# Designing a nanobody against an MmcQ/YjbR family protein

The target is a bacterial DNA-binding protein of the MmcQ/YjbR family. The site in question spans several strands, neighbouring loops and a helical stretch.

Target sequence: MTADEFRNLALELPGAEERSHMDHPDFRVGGKIFATLGPGEEWGMVKLTPDQQATFVEAEPEAFEPVKGGWGLKGATRVNLDTAREPGVVRALDAAWRNTAPKSLIQKYDRR

Starting nanobody, 112 residues: EVQLVESGGGLVQAGGSLRLSCVASGIDFSEADLAWYRQPPGNERDWVATIVDSVTDYADSVKGRFTVSRDNAKNTLYLQMNSLEPEDTATYYCWDIDDNIWGQGTLVTVSS

Structure prediction before any mutation:
Amino acid sequence: MTADEFRNLALELPGAEERSHMDHPDFRVGGKIFATLGPGEEWGMVKLTPDQQATFVEAEPEAFEPVKGGWGLKGATRVNLDTAREPGVVRALDAAWRNTAPKSLIQKYDRR
Amino acid sequence: EVQLVESGGGLVQAGGSLRLSCVASGIDFSEADLAWYRQPPGNERDWVATIVDSVTDYADSVKGRFTVSRDNAKNTLYLQMNSLEPEDTATYYCWDIDDNIWGQGTLVTVSS
């Protein structure tokens, strides 16, 4: 998928806002980051839990991999945009958003 | 406002040493999780090292040659680079993943 497709999917989530400083945008809900596009927009990142990360990496190892170093151990997950498929990315973004969004916003979204 | 400023780059002969600095402002530096990345000419940014929860981790290509340290009194992250090789030629960046702030970079050129 393209970086613009990733961006659009992230911004469809309730309360999601894009911040862009110096060519590396991030996506926030409640002022906290749940996803980013890396420098040059060649890869994405989603803030998952370690258990969630394991599930996505196991299911789509060509699309999802841990961020290198200690952040990956905390669940930060690189999305390879060249190989990532929309259904998997939608689920990853939803999971990251749910980890980050205020509980009242999640409850409102779920009741729709 | 969060800012990261790298310095200490330059031209060095193979086998030499350099120490890079990343000065941080606008963050709680003592609790910050930070990384060094490098971008060789014409290539993607590659991970070099992280310090996360006071645990350091290194890419295999730099283990035993590079050391990360921090000086909380100066809000400064250091990268000590020893036994430099021409393949270490790159622009070096520090990154704060939680704030998604990159520095402007400092160029290291290693001549043979």
């Amino acid at each position: 998928m393209t970086a613009d497709e990733f961006r659009n999917l992230a911004l469809e989530l309730p309360g999601a806002e894009e911040r862009s400083h110096m060519d590396h945008p991030d996506f926030r809900v409640g002022g906290k980051i749940f996803a980013t596009l890396g420098p040059g927009e060649e890869w994405g990142m989603v803030k998952l839990t370690p258990d969630q990360q394991a599930t996505f990496v196991e299911a789509e190892p060509e699309a999802f991999e841990p961020v290198k170093g200690g952040w990956g151990l905390k669940g930060a997950t690189r999305v390879n945009l060249d190989t990532a498929r929309e259904p998997g990315v939608v689920r990853a973004l939803d999971a990251a958003w749910r980890n980050t969004a205020p509980k009242s916003l999640i409850q409102k979204y779920d009741r729709r | 406002e969060v800012q990261l400023v790298e310095s200490g780059g330059g031209l060095v002969q193979a086998g030499g040493s350099l120490r890079l600095s990343c000065v941080a402002s606008g963050i709680d530096f003592s609790e910050a999780d930070l990384a060094w990345y490098r971008q060789p000419p014409g290539n993607e940014r590659d991970w070099v090292a992280t310090i996360v929860d006071s645990v350091t981790d290194y890419a295999d290509s730099v283990k035993g040659r590079f050391t990360v340290s921090r000086d909380n009194a100066k809000n400064t992250l250091y990268l000590q680079m020893n036994s430099l090789e021409p393949e270490d030629t790159a622009t070096y960046y520090c990154w704060d993943i939680d704030d998604n702030i990159w520095g402007q970079g400092t160029l290291v050129t290693v001549s043979s």

Residues are numbered sequentially along each chain, not by an antibody scheme. All structures and outcomes here are computed, with no experiment behind them. At each step, a script mutates the running best, initially the starting nanobody.

## Step 1: Val52Asp

Q: Binder Val52, in the CDR2 loop, rests against target Gly70, Trp71 and Lys74. What does aspartate do here?

A: Predicted affinity falls, so valine stays. Aspartate cannot be placed reliably, though partly burying a charge may be costly.

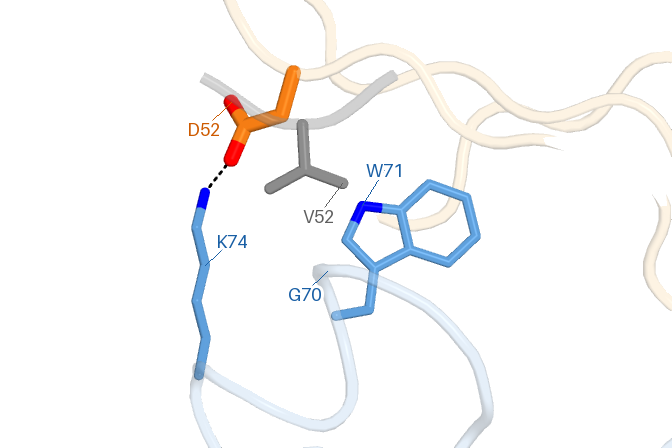
Val52Asp near target Gly70, Trp71 and Lys74, with the old side chain gray, the new one orange and target residues blue. In every panel, a dashed line is a polar contact in that particular model; the text goes by what most predictions agree on, which may be fewer bonds.

## Step 2: Val52Pro

Q: How does proline fare at binder Val52, facing the same target helix?

A: It is inferior by the score and is dropped. Its position is uncertain, but its ring may constrain the loop unfavorably.

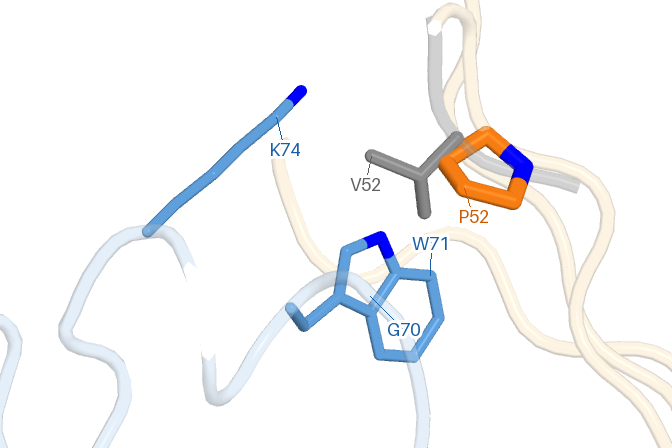
Val52Pro near target Gly70, Trp71 and Lys74.

## Step 3: Asp57Tyr

Q: Binder Asp57, in CDR2, only grazes target Gly69 and Gly70. What happens with tyrosine?

A: Predicted affinity rises, and Tyr57 joins the running best. It lies against both glycines and target Leu73, while binder Thr50 gains a hydrogen bond to the target's Gly69 backbone. Glycines leave backbone exposed, which probably suits a flat ring.

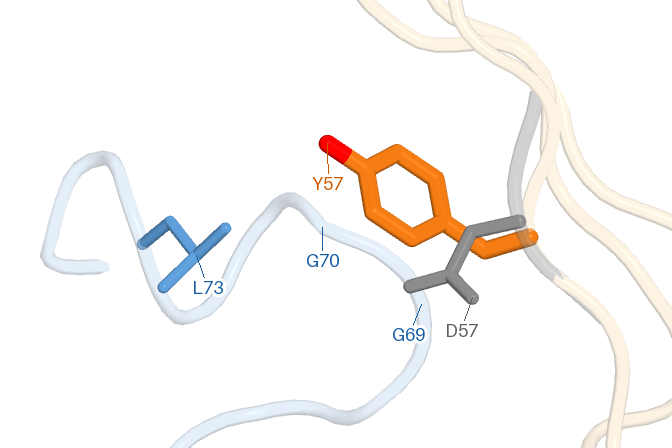
Asp57Tyr with target Gly69, Gly70 and Leu73.

## Step 4: Thr50Asp

Q: Binder Thr50, in CDR2, touches target Gly69 and Trp71 and hydrogen-bonds to that glycine's backbone. How does aspartate compare?

A: It is superior by the score and is kept. Asp50 still touches target Gly69 but bonds to the Gly70 backbone. Elsewhere, binder Asp46 gains a salt bridge to target Lys68, so the benefit may be partly indirect.

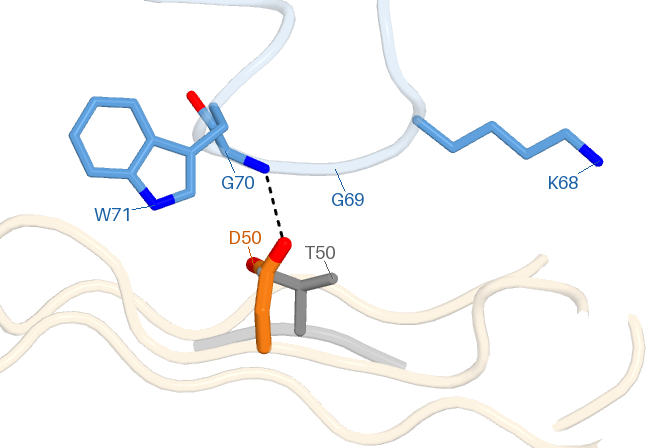
Thr50Asp with target Lys68, Gly69, Gly70 and Trp71.

## Step 5: Val52Gly

Q: Binder Val52 now sits against target Gly70 and Trp71. What if it becomes glycine?

A: Predicted affinity falls, and valine remains. Glycine makes no lasting contact, and binder Asp53 loses its salt bridge to target Lys74. Taken together, the replacements suggest that valine supplies both nonpolar contact and a suitable loop shape.

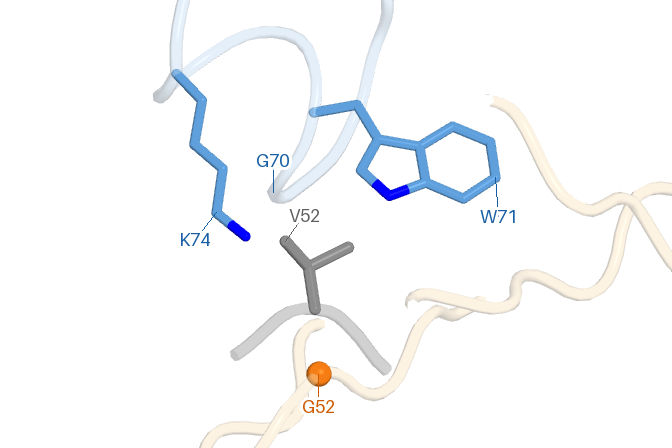
Val52Gly near target Gly70, Trp71 and Lys74.

## Step 6: Asp50Tyr

Q: Binder Asp50 touches target Gly69 and bonds to the Gly70 backbone. What does tyrosine do there?

A: Predicted affinity falls sharply, so Asp50 stays. Tyrosine has no dependable placement. A spot that accepts threonine and aspartate may be too tight for its ring.

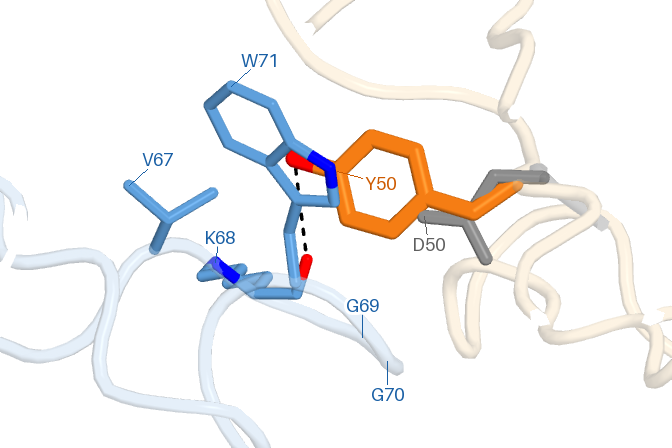
Asp50Tyr beside target Val67 through Trp71.

## Step 7: Asp99Thr

Q: Binder Asp99, in CDR3, hydrogen-bonds through its backbone to target Arg19 and Arg28. How does threonine fare?

A: Predicted affinity is about level, leaving the running best unchanged. Thr99 keeps the bond to target Arg28, plausibly because a backbone bond needs no particular side chain.

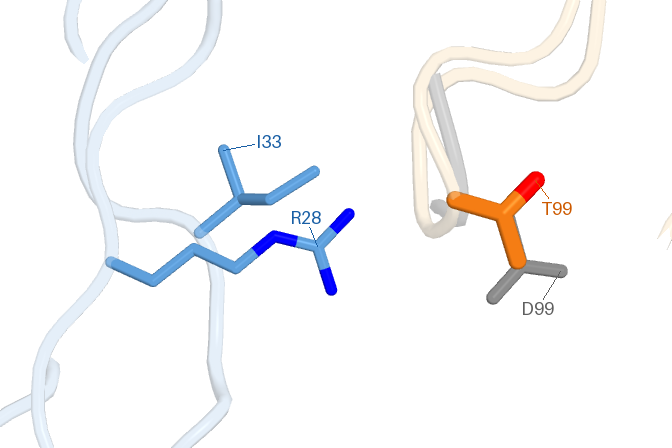
Asp99Thr with target Arg28 and Ile33.

## Step 8: Ile101Asn

Q: Binder Ile101, in CDR3, leans on target His21. What follows from asparagine?

A: The designs are roughly tied by the score, and isoleucine stays. Asn101 merely brushes target Arg19, suggesting that the histidine contact contributes little.

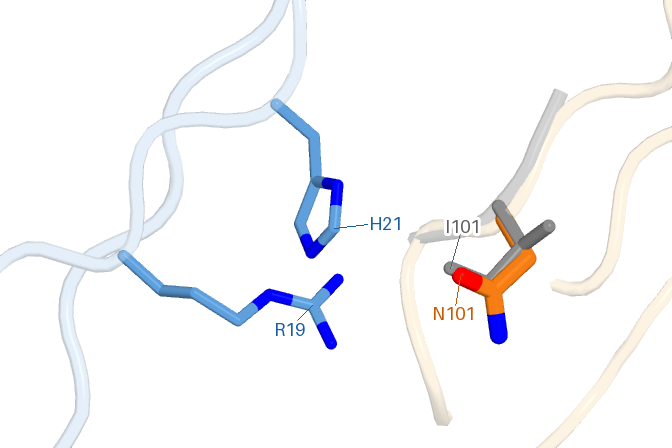
Ile101Asn with target Arg19 and His21.

## Step 9: Asn100Leu

Q: Binder Asn100, in CDR3, hydrogen-bonds to target Asp26 and the backbone of target His24. What happens with leucine?

A: The mutation is inferior by the score and is discarded. Leu100 contacts target Ile33 and Thr36 instead. Its nonpolar side chain cannot make either hydrogen bond, which likely outweighs the new packing.

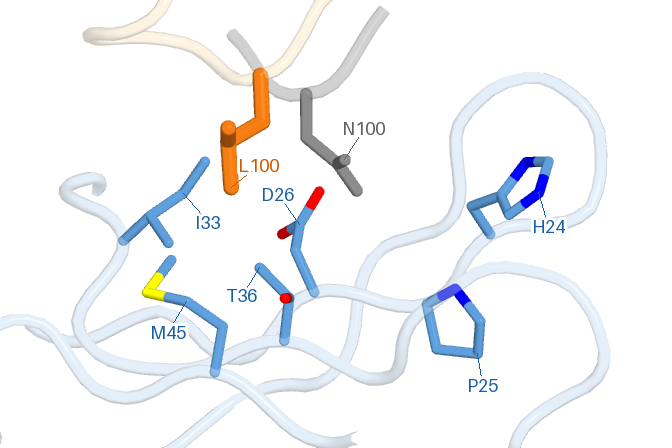
Asn100Leu among target His24, Asp26, Ile33 and Thr36.

## Step 10: Ile97Tyr

Q: Binder Ile97, in CDR3, rests on target Trp71. How does tyrosine compare?

A: Predicted affinity rises, making this the running best. Tyr97 touches the same tryptophan, so no new partner explains the gain. An aromatic ring may simply match the broad indole surface better.

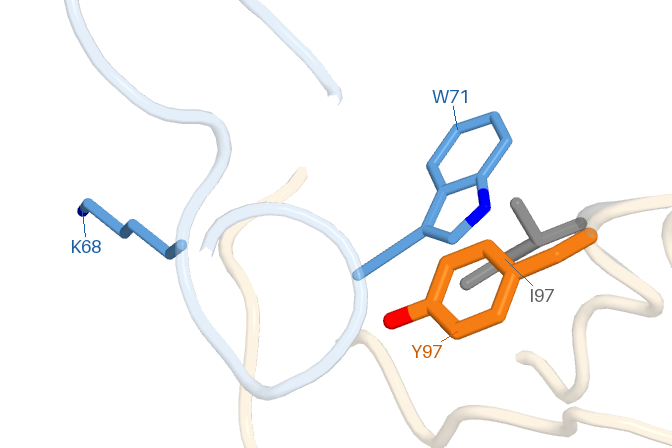
Ile97Tyr with target Lys68 and Trp71.

## Step 11: Asn100His

Q: Binder Asn100 still bonds to target His24 and Asp26. What does histidine do in its place?

A: Predicted affinity falls, and asparagine is retained. His100 touches target His24, Asp26, Ile33 and Thr36 but makes neither hydrogen bond, and binder Glu44 loses its salt bridge to target Arg78. As with leucine, extra packing seems a poor trade for well-aimed bonds.

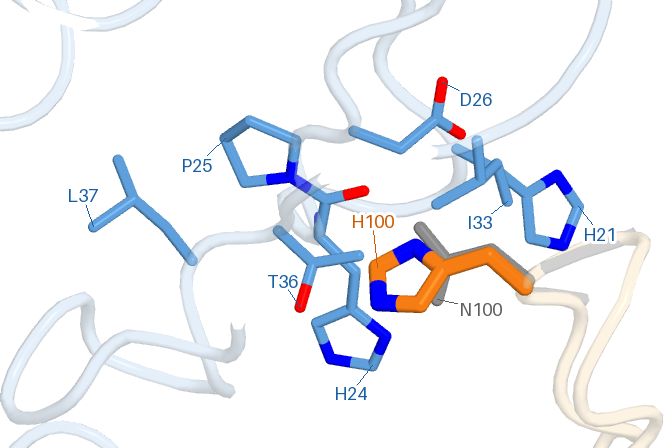
Asn100His among target His24, Asp26, Ile33 and Thr36.

## Step 12: Trp95Ile+Asp98His

Q: In the binder's CDR3, Trp95 contacts target Trp71 and Asp98 forms a salt bridge with target Lys47. What if they become isoleucine and histidine?

A: The pair is superior by the score, and both carry forward. Ile95 has no stable target contact, while His98 gives up the bridge and settles against target Trp71. Binder Arg45 also gains a hydrogen bond to target His24. Repacking around the tryptophan may help, but neither mutation can be credited alone.

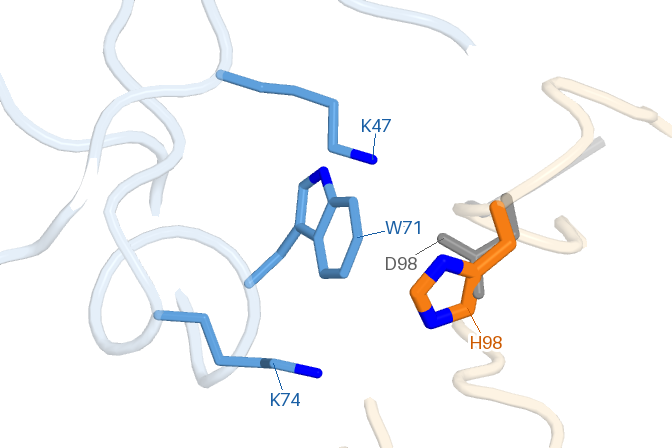
Asp98His with target Lys47, Trp71 and Lys74.

## Step 13: Asp99Asn

Q: The backbone of binder Asp99 bonds to target Arg28. How does neutral asparagine fare?

A: Predicted affinity hardly moves, so Asp99 stays. The backbone bond persists, as with threonine, suggesting that charge matters little here.

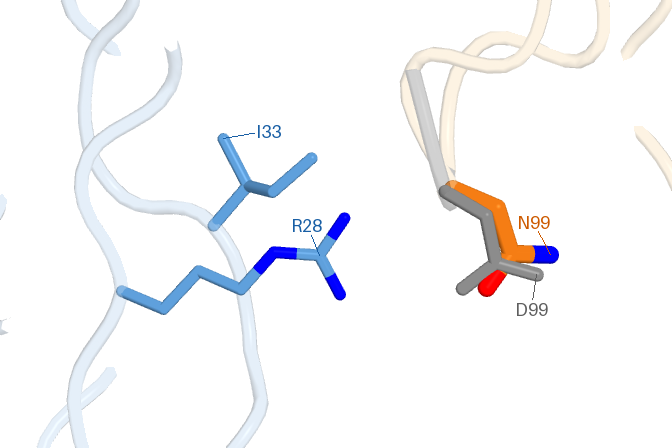
Asp99Asn with target Arg28 and Ile33.

## Step 14: Asp33Ser

Q: Binder Asp33, in CDR1, forms a salt bridge with target Lys74. What is the effect of serine?

A: The design is inferior by the score and is set aside. Ser33 touches target Trp71, which apparently does not repay the lost charge pairing.

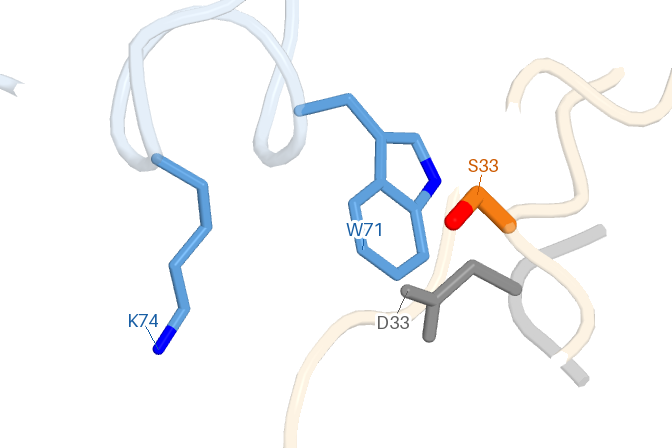
Asp33Ser with target Trp71 and Lys74.

## Step 15: Ile95Leu

Q: Binder Ile95 has no consistent contact with the target. What does its isomer leucine do?

A: Predicted affinity rises, and Leu95 is adopted. It also lacks a steady contact, but binder Asn100 now reaches target Thr36 and binder Trp102 meets target Pro39, while binder Arg45 loses its bond to target His24. The effect is probably indirect, perhaps through how CDR3 sits.

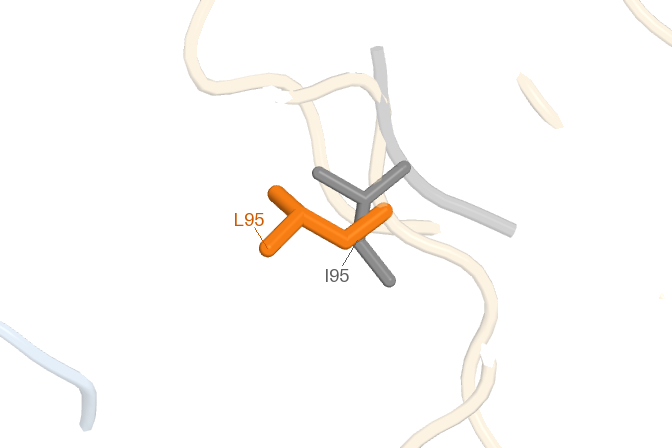
Ile95Leu, with no target residue near enough to be drawn.

## Step 16: Asp33Asn+Asp53Tyr

Q: Binder Asp33 and Asp53 both form salt bridges with target Lys74, and the former also touches target Trp71. What if they become asparagine and tyrosine?

A: Predicted affinity falls steeply, and both aspartates stay. Asn33 touches target Trp71 and Tyr53 lies along target Lys74, but both bridges are gone. Leaving the lysine without these partners is the likely cost, though each mutation's share is unknown.

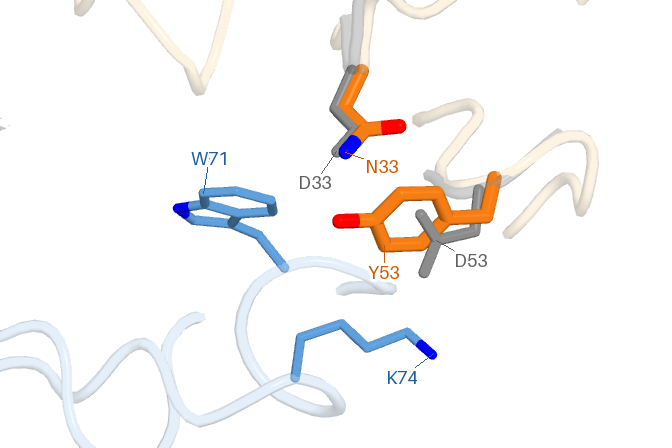
Asp33Asn+Asp53Tyr with target Trp71 and Lys74.

## The final design

The overall best comes from step 15 and carries Thr50Asp+Asp57Tyr+Trp95Leu+Ile97Tyr+Asp98His. It is far superior to the start by the score, and its interface is predicted with confidence.

Final sequence: EVQLVESGGGLVQAGGSLRLSCVASGIDFSEADLAWYRQPPGNERDWVADIVDSVTYYADSVKGRFTVSRDNAKNTLYLQMNSLEPEDTATYYCLDYHDNIWGQGTLVTVSS

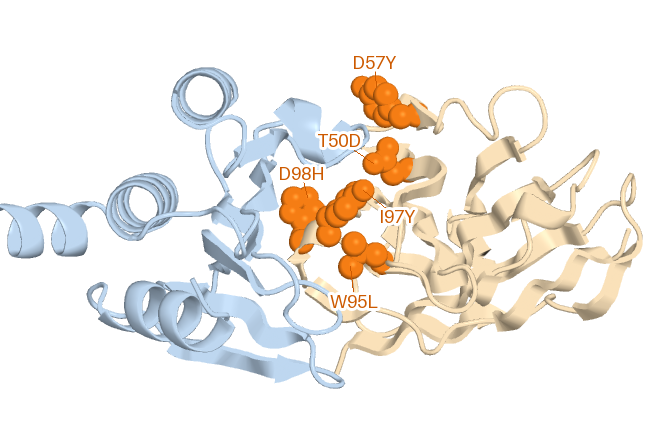
The final complex, with the target pale blue, the binder pale orange and side chains that differ from the start as orange spheres.

## What this target wants from a binder

Around the target's helix, the predictions favor acidic binder residues at 33 and 53 to pair with target Lys74, and valine at 52 for nonpolar contact. They favor tyrosine at binder 57 over target Gly70 and Leu73, and at 97 against target Trp71. Binder His98 also meets that tryptophan, though its evidence comes from a paired mutation. At binder 50, a compact aspartate bonding to the target backbone does best.

On the strand side, the predictions favor binder Asn100 for its hydrogen bonds to target His24 and Asp26. Leucine outranks isoleucine at binder 95 without steady target contact, while 99 and 101 tolerate the replacements tried.

The binder changes to avoid, by these predictions, are a bulky ring at 50, aspartate, proline or glycine at 52, trading the hydrogen bonds at 100 for packing, and removing the negative charges beside target Lys74.